# Fitting a nanobody to an ArsR-type helix-turn-helix protein

How can one binder cover both greasy and charged ground? This site, on an ArsR-type helix-turn-helix domain protein from Candidatus Woesearchaeota, sets aromatic-rich helices beside strands and a loop bearing lysine and arginine. Rings favor close nonpolar packing, whereas charged groups need water or a polar partner.

Target sequence: MRCKIKGVVHKKIHSNYKKYINKLIFLNIMPEQLSSFRIVFGNTPTVKVLDFLLEHREFDYSLTEIARNADVGWSTLYQFWPGFVKLGLVKKTRNIGRATLYKLDEKNSLVKGLIELDRKVSEVMVEKELSKRSFVKVKH

Starting nanobody (VHH) sequence: QVQLQESGGGLVQAGGSLRLSCAASGNVGSIDNAGWYRQAPGKEREFVAGIDGGITNYADSVKGRFTISRDNAKNTVYLQMNSLKPEDTAVYYCAAEFRGRNRWYWGQGTQVTVSS

Residues are numbered sequentially along each chain, without an antibody numbering scheme. All structures and binding changes here came from computation, and none was confirmed by measurement.

In the starting model, binder framework residues Y37, R45, F47 and W106, helped by N33, N57 and W104 from the binding loops (CDRs), met the target's helices. Binder D32 in CDR1 and much of CDR3 faced the strands, around target K92, N95 and Y102. Each round tested one swap in the current lead, the best design up to then.

## Round 1: G50H

G50H was evaluated, and the predicted verdict was a loss. Binder G50, in CDR2, had only grazed target W74 and Y78. With histidine there, no binding arrangement could be modelled confidently. Glycine has no side chain, so an imidazole ring may have needed more room than lay beside the two aromatics.

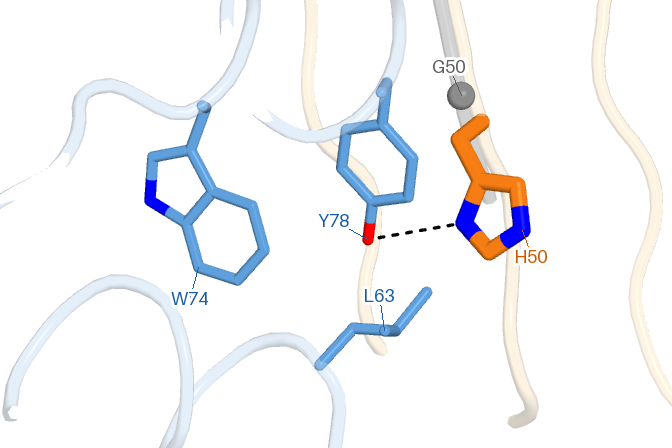
G50H is shown with target L63, W74 and Y78, with the old side chain gray, the new one orange and target residues blue, as in all the close-ups. Each close-up shows one of several predicted models, with close polar atoms joined by dashes; some don't hold up in repeat predictions, and the text doesn't count them.

## Round 2: E97Q

Grafting E97Q onto the current lead greatly loosened its predicted grip. Binder E97, in CDR3, had rested against target K92 and Y102 and hydrogen-bonded to that tyrosine. The glutamine variant gave no reliable complex. Glutamine keeps the shape but drops the charge, which suggested that the carboxylate mattered, as a strong hydrogen-bond acceptor near a lysine.

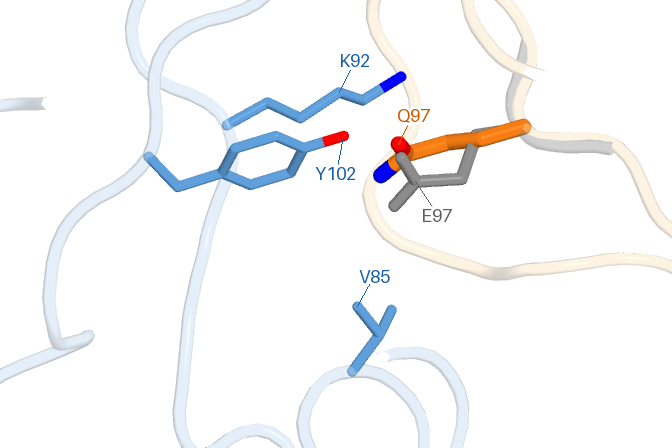
E97Q is overlaid on the earlier design's pose, with target V85, K92 and Y102.

## Round 3: G100R

Computed engagement of the target by the G100R variant waned sharply. Binder G100, in CDR3, had made only glancing contact with target K92, and the variant's placement was uncertain. Glycine can adopt backbone angles that other residues resist, so the loop may have depended on it for its shape.

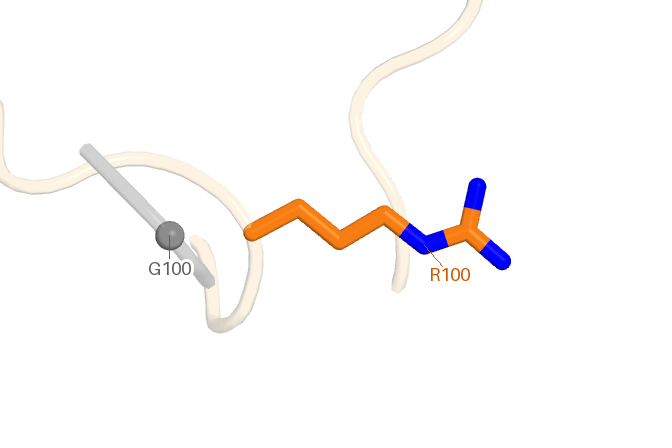
G100R is shown with no target residue close enough to draw.

## Round 4: D52Y

The D52Y mutant was expected to bind far less avidly than the current lead. Binder D52, in CDR2, had sat lightly against target S62, L63, W74, Y78, R98, A99 and T100. Tyrosine left no trustworthy binding mode. Its ring may have overfilled this enclosed spot, and the swap also removed a negative charge near target R98.

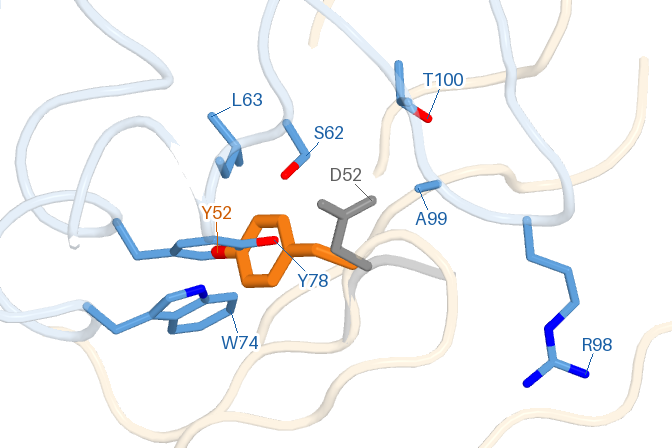
D52Y is overlaid on the earlier design's pose, with target S62, L63, W74, Y78, R98, A99 and T100.

## Round 5: I51K

For I51K, the computed verdict was a heavy loss. Binder I51, in CDR2, had just brushed target W74 and Y78, and the lysine variant could not be placed with confidence. Those faint contacts explained little. This isoleucine usually helps pack a nanobody's own core, where a charge would plausibly be disruptive.

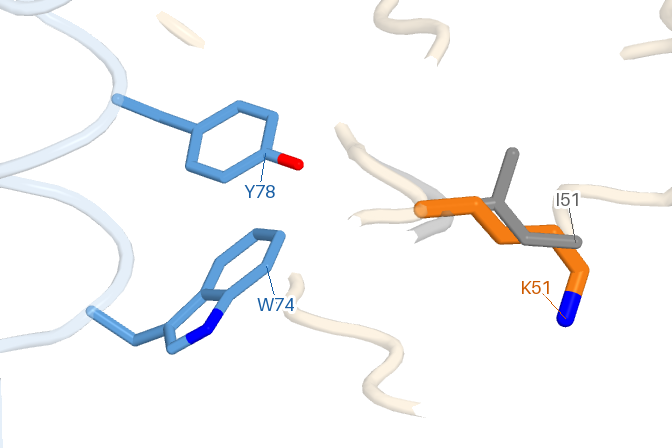
I51K is overlaid on the earlier design's pose, with target W74 and Y78.

## Round 6: Y58L

Introducing Y58L loosened the current lead's modelled hold on the target. Binder Y58, in CDR2, had skimmed target S75, and leucine skimmed both W74 and S75. Farther away, binder D32 lost its hydrogen bond to target N95, and binder R99 stopped packing against that same asparagine. Removing the ring may have shifted how the whole nanobody sat.

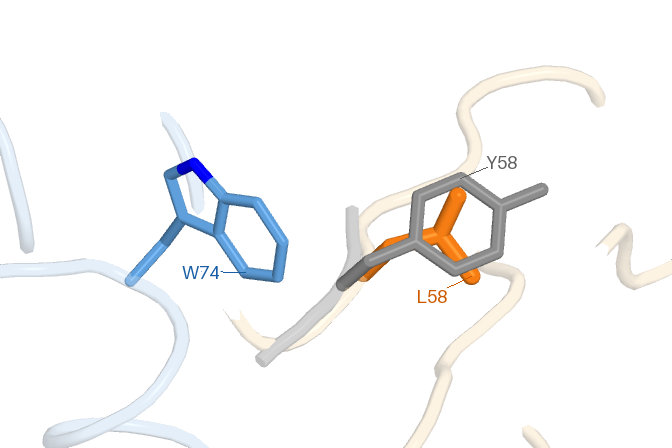
Y58L is shown with target W74.

## Round 7: G53D

Predicted engagement weakened with G53D. Binder G53, in CDR2, had lain at the edge of target R98 and A99. An aspartate might seem a natural partner for that arginine, yet no dependable complex emerged. Perhaps the turn needed glycine's flexibility, or a second acid beside binder D52 was unfavorable.

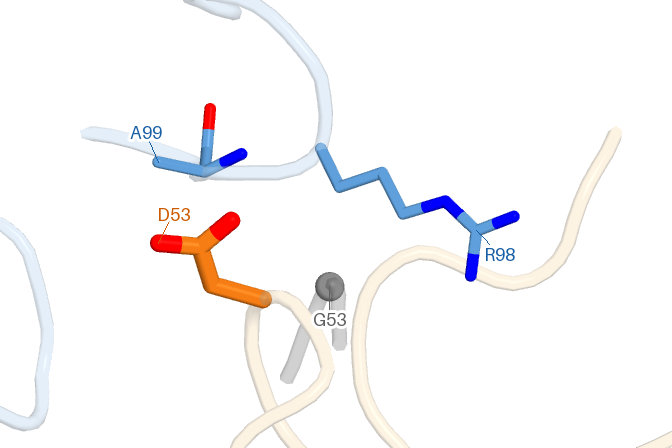
G53D is shown with target R98 and A99.

## Round 8: G50P

The G50P mutant was predicted to bind much less tightly than the current lead. The glycine's light touch on target W74 and Y78 gave way to an unresolved binding mode. Proline adds bulk, restricts the backbone and removes a hydrogen-bond donor. Together with histidine, it suggested that binder position 50 had little room for a ring.

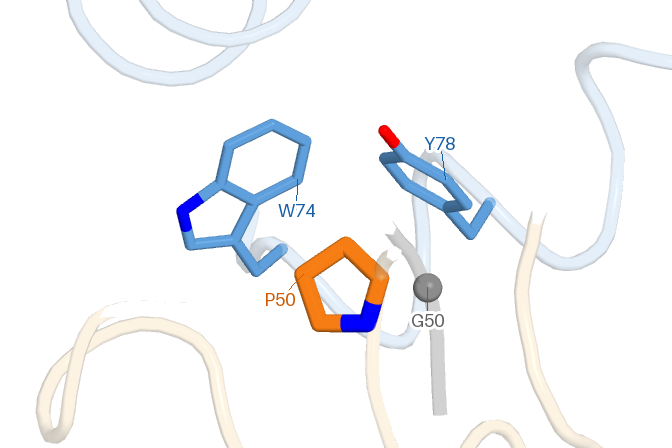
G50P is shown with target W74 and Y78.

## Round 9: F98M

The prediction for F98M came back as a large loss. Binder F98, in CDR3, had hydrogen-bonded to target K92 through its backbone, and the methionine variant had no convincing placement. Methionine offers the same backbone atoms, so that bond alone did not explain the result. The rigid ring may have braced the loop in a way a flexible chain could not.

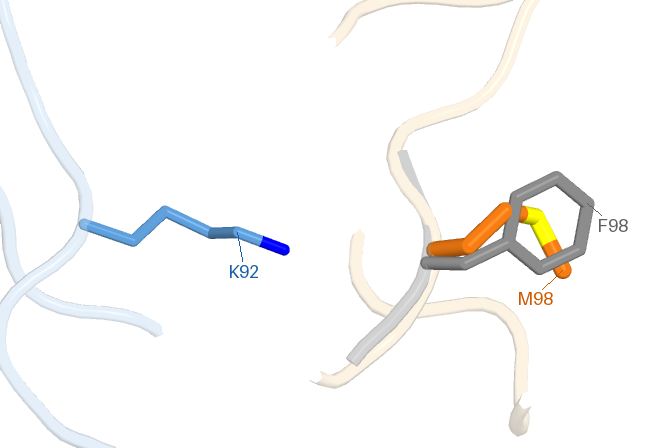
F98M is shown with target K92.

## Round 10: N102Q

Grafting N102Q onto the current lead improved its predicted grip. Binder N102, in CDR3, had scarcely reached target V85 and K92. Glutamine packed against target K91 and K92 and hydrogen-bonded to the backbone of K92, although binder E97 gave up its own packing on that lysine. One extra methylene apparently brought the amide within reach of the strand. The swap was carried forward into the new lead.

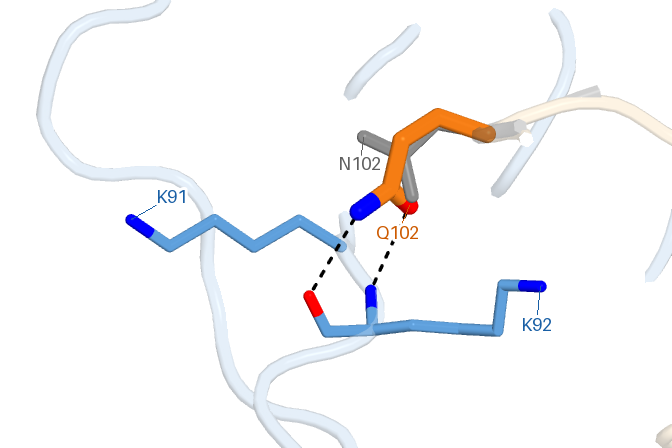
N102Q is shown with target K91 and K92.

## Round 11: Q102W

Modelled engagement by the Q102W variant fell steeply. Binder Q102 had supplied packing on target K91 and K92 plus a hydrogen bond to the strand's backbone, whereas tryptophan yielded no credible complex. An indole can lie along lysine side chains, but here it was probably too broad and rigid to replace a slender amide.

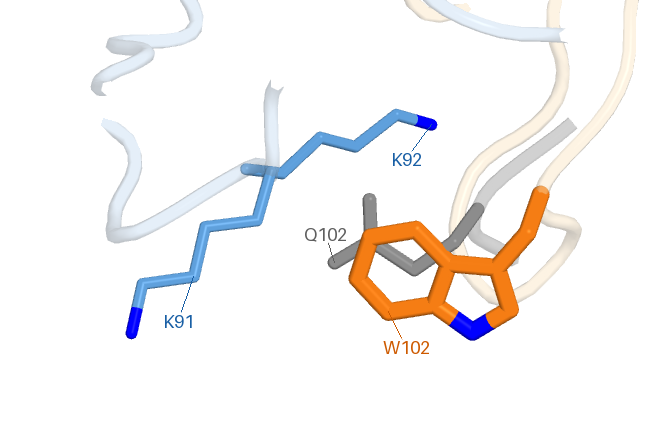
Q102W is shown with target K91 and K92.

## Round 12: Q102G

The Q102G mutant was expected to hold the target far more weakly than the current lead. Glycine removed the side chain that had lain against target K91 and K92, and the binding mode became uncertain. With asparagine short, tryptophan bulky and glycine offering no side chain, binder position 102 seemed to reward glutamine's combination of reach and polarity.

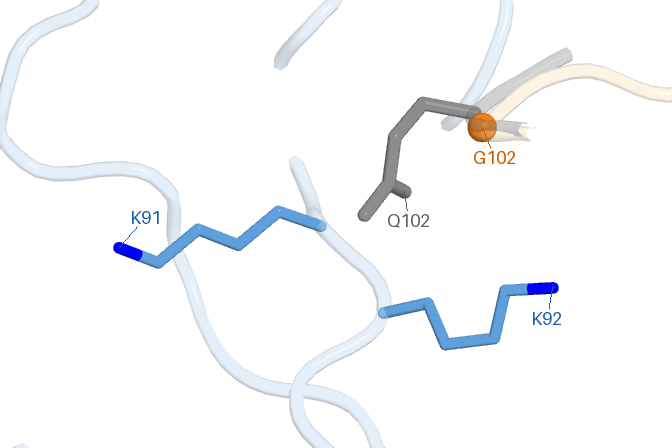
Q102G is shown with target K91 and K92.

## Round 13: E97L

E97L drew a computed verdict of substantial loss. In the current lead, binder E97 both packed on and hydrogen-bonded to target Y102. The leucine variant could not be positioned reliably. Leucine can pack but cannot accept that bond, and since glutamine had also fared badly, the negative charge looked like the important feature.

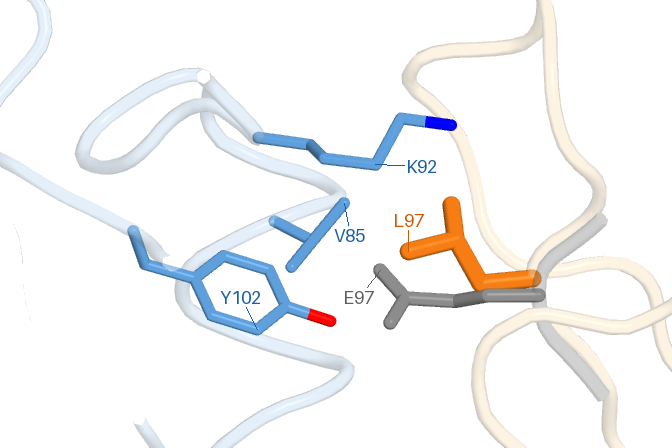
E97L is shown with target V85, K92 and Y102.

## Round 14: R103E

Adding R103E to the current lead tightened its modelled grip. Binder position 103, in CDR3, only brushed target V85 both before and after, so direct contacts did not account for the gain. Reversing the charge may have eased longer-range repulsion between an arginine-rich loop and target K91 and K92. This swap joined N102Q in the lead.

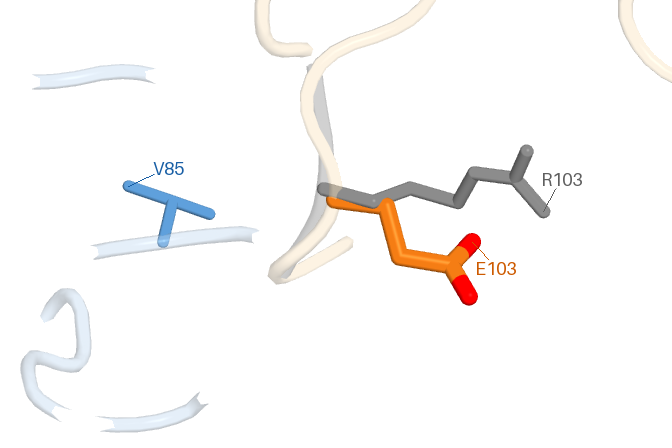
R103E is shown with target V85.

## Round 15: G100P

Predicted engagement by the G100P variant dropped markedly. Binder G100 had again been only marginally in contact with target K92, and proline left the complex poorly defined. Flexible arginine and rigid proline had now both been costly, consistent with a CDR3 turn that required glycine's backbone freedom.

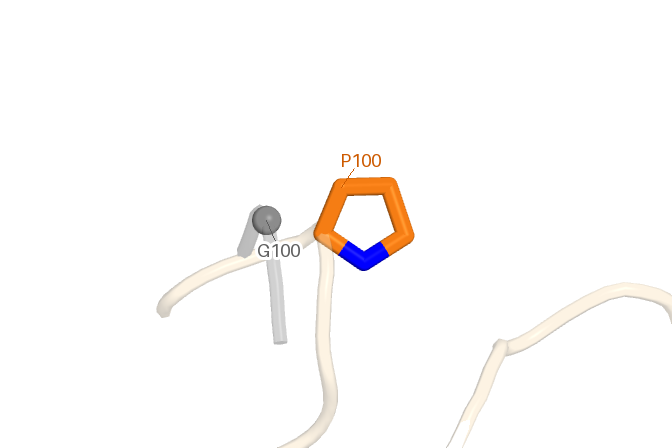
G100P is overlaid on the earlier design's pose, with no target residue near enough to draw.

## Round 16: D32N

The D32N mutant was predicted to bind much less avidly than the current lead. Binder D32, in CDR1, had formed a salt bridge with target K92, hydrogen-bonded to N95 and packed on T100. Asparagine made only a hydrogen bond to T100.

The surrounding network also rearranged. Binder E97 gained packing and a salt bridge with target K92 but lost its packing on Y102. Binder R99 traded its hydrogen bond to target N95 for one to the backbone of G97, and binder Q102 no longer packed on target K91. The aspartate's charge seemed to have organized this region, and the substitute salt bridge did not compensate.

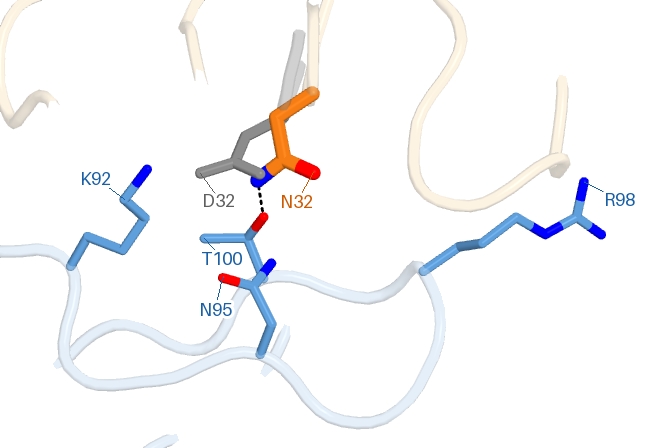
D32N is shown with target K92, N95, R98 and T100.

## What this target wants from a binder

The best design carried N102Q and R103E. Its predicted binding was far better than that of the starting nanobody, and its interface was modelled with confidence.

Final sequence: QVQLQESGGGLVQAGGSLRLSCAASGNVGSIDNAGWYRQAPGKEREFVAGIDGGITNYADSVKGRFTISRDNAKNTVYLQMNSLKPEDTAVYYCAAEFRGRQEWYWGQGTQVTVSS

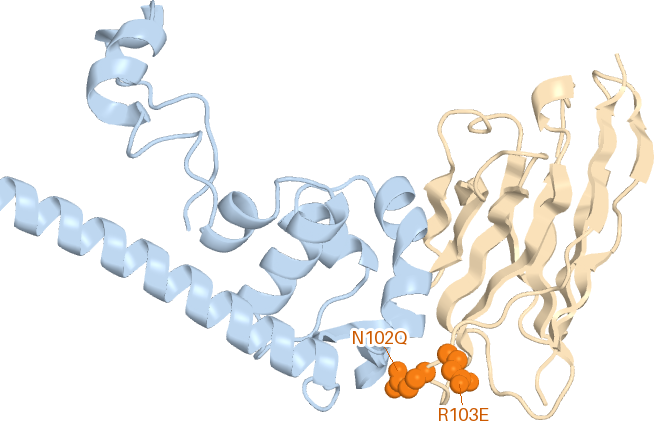
The whole final complex is shown with the target pale blue, the binder pale orange and the side chains that differ from the start as orange spheres.

On the strands, the predictions favored acids and well-placed hydrogen bonds: binder D32 against target K92 and N95, binder E97 against target Y102, and glutamine at binder 102 along target K91 and K92. The backbones of binder F98 and R101 also bonded to target K92, while binder R99 held target N95. Glutamate was preferred over arginine at binder 103, possibly for its charge.

On the helices, the modelled interface relied largely on aromatic packing. Binder F47 covered target W74, S75 and Y78, binder W104 covered target W81, P82 and V85, and binder W106 met target P82. Binder N33, Y37 and R45 added hydrogen bonds around target Y78 and Q79, and binder N57 lay against target W74. None of these positions was varied, so their best side chains remained unknown.

The predictions also favored keeping binder G50, I51, D52, G53, Y58, F98 and G100, which may shape the binder or fit tight spaces despite making little side-chain contact. They argued against neutralizing binder D32 or E97, putting rings at 50, 52 or 102, stripping the side chain from 102, and treating a lightly touching residue as free to change.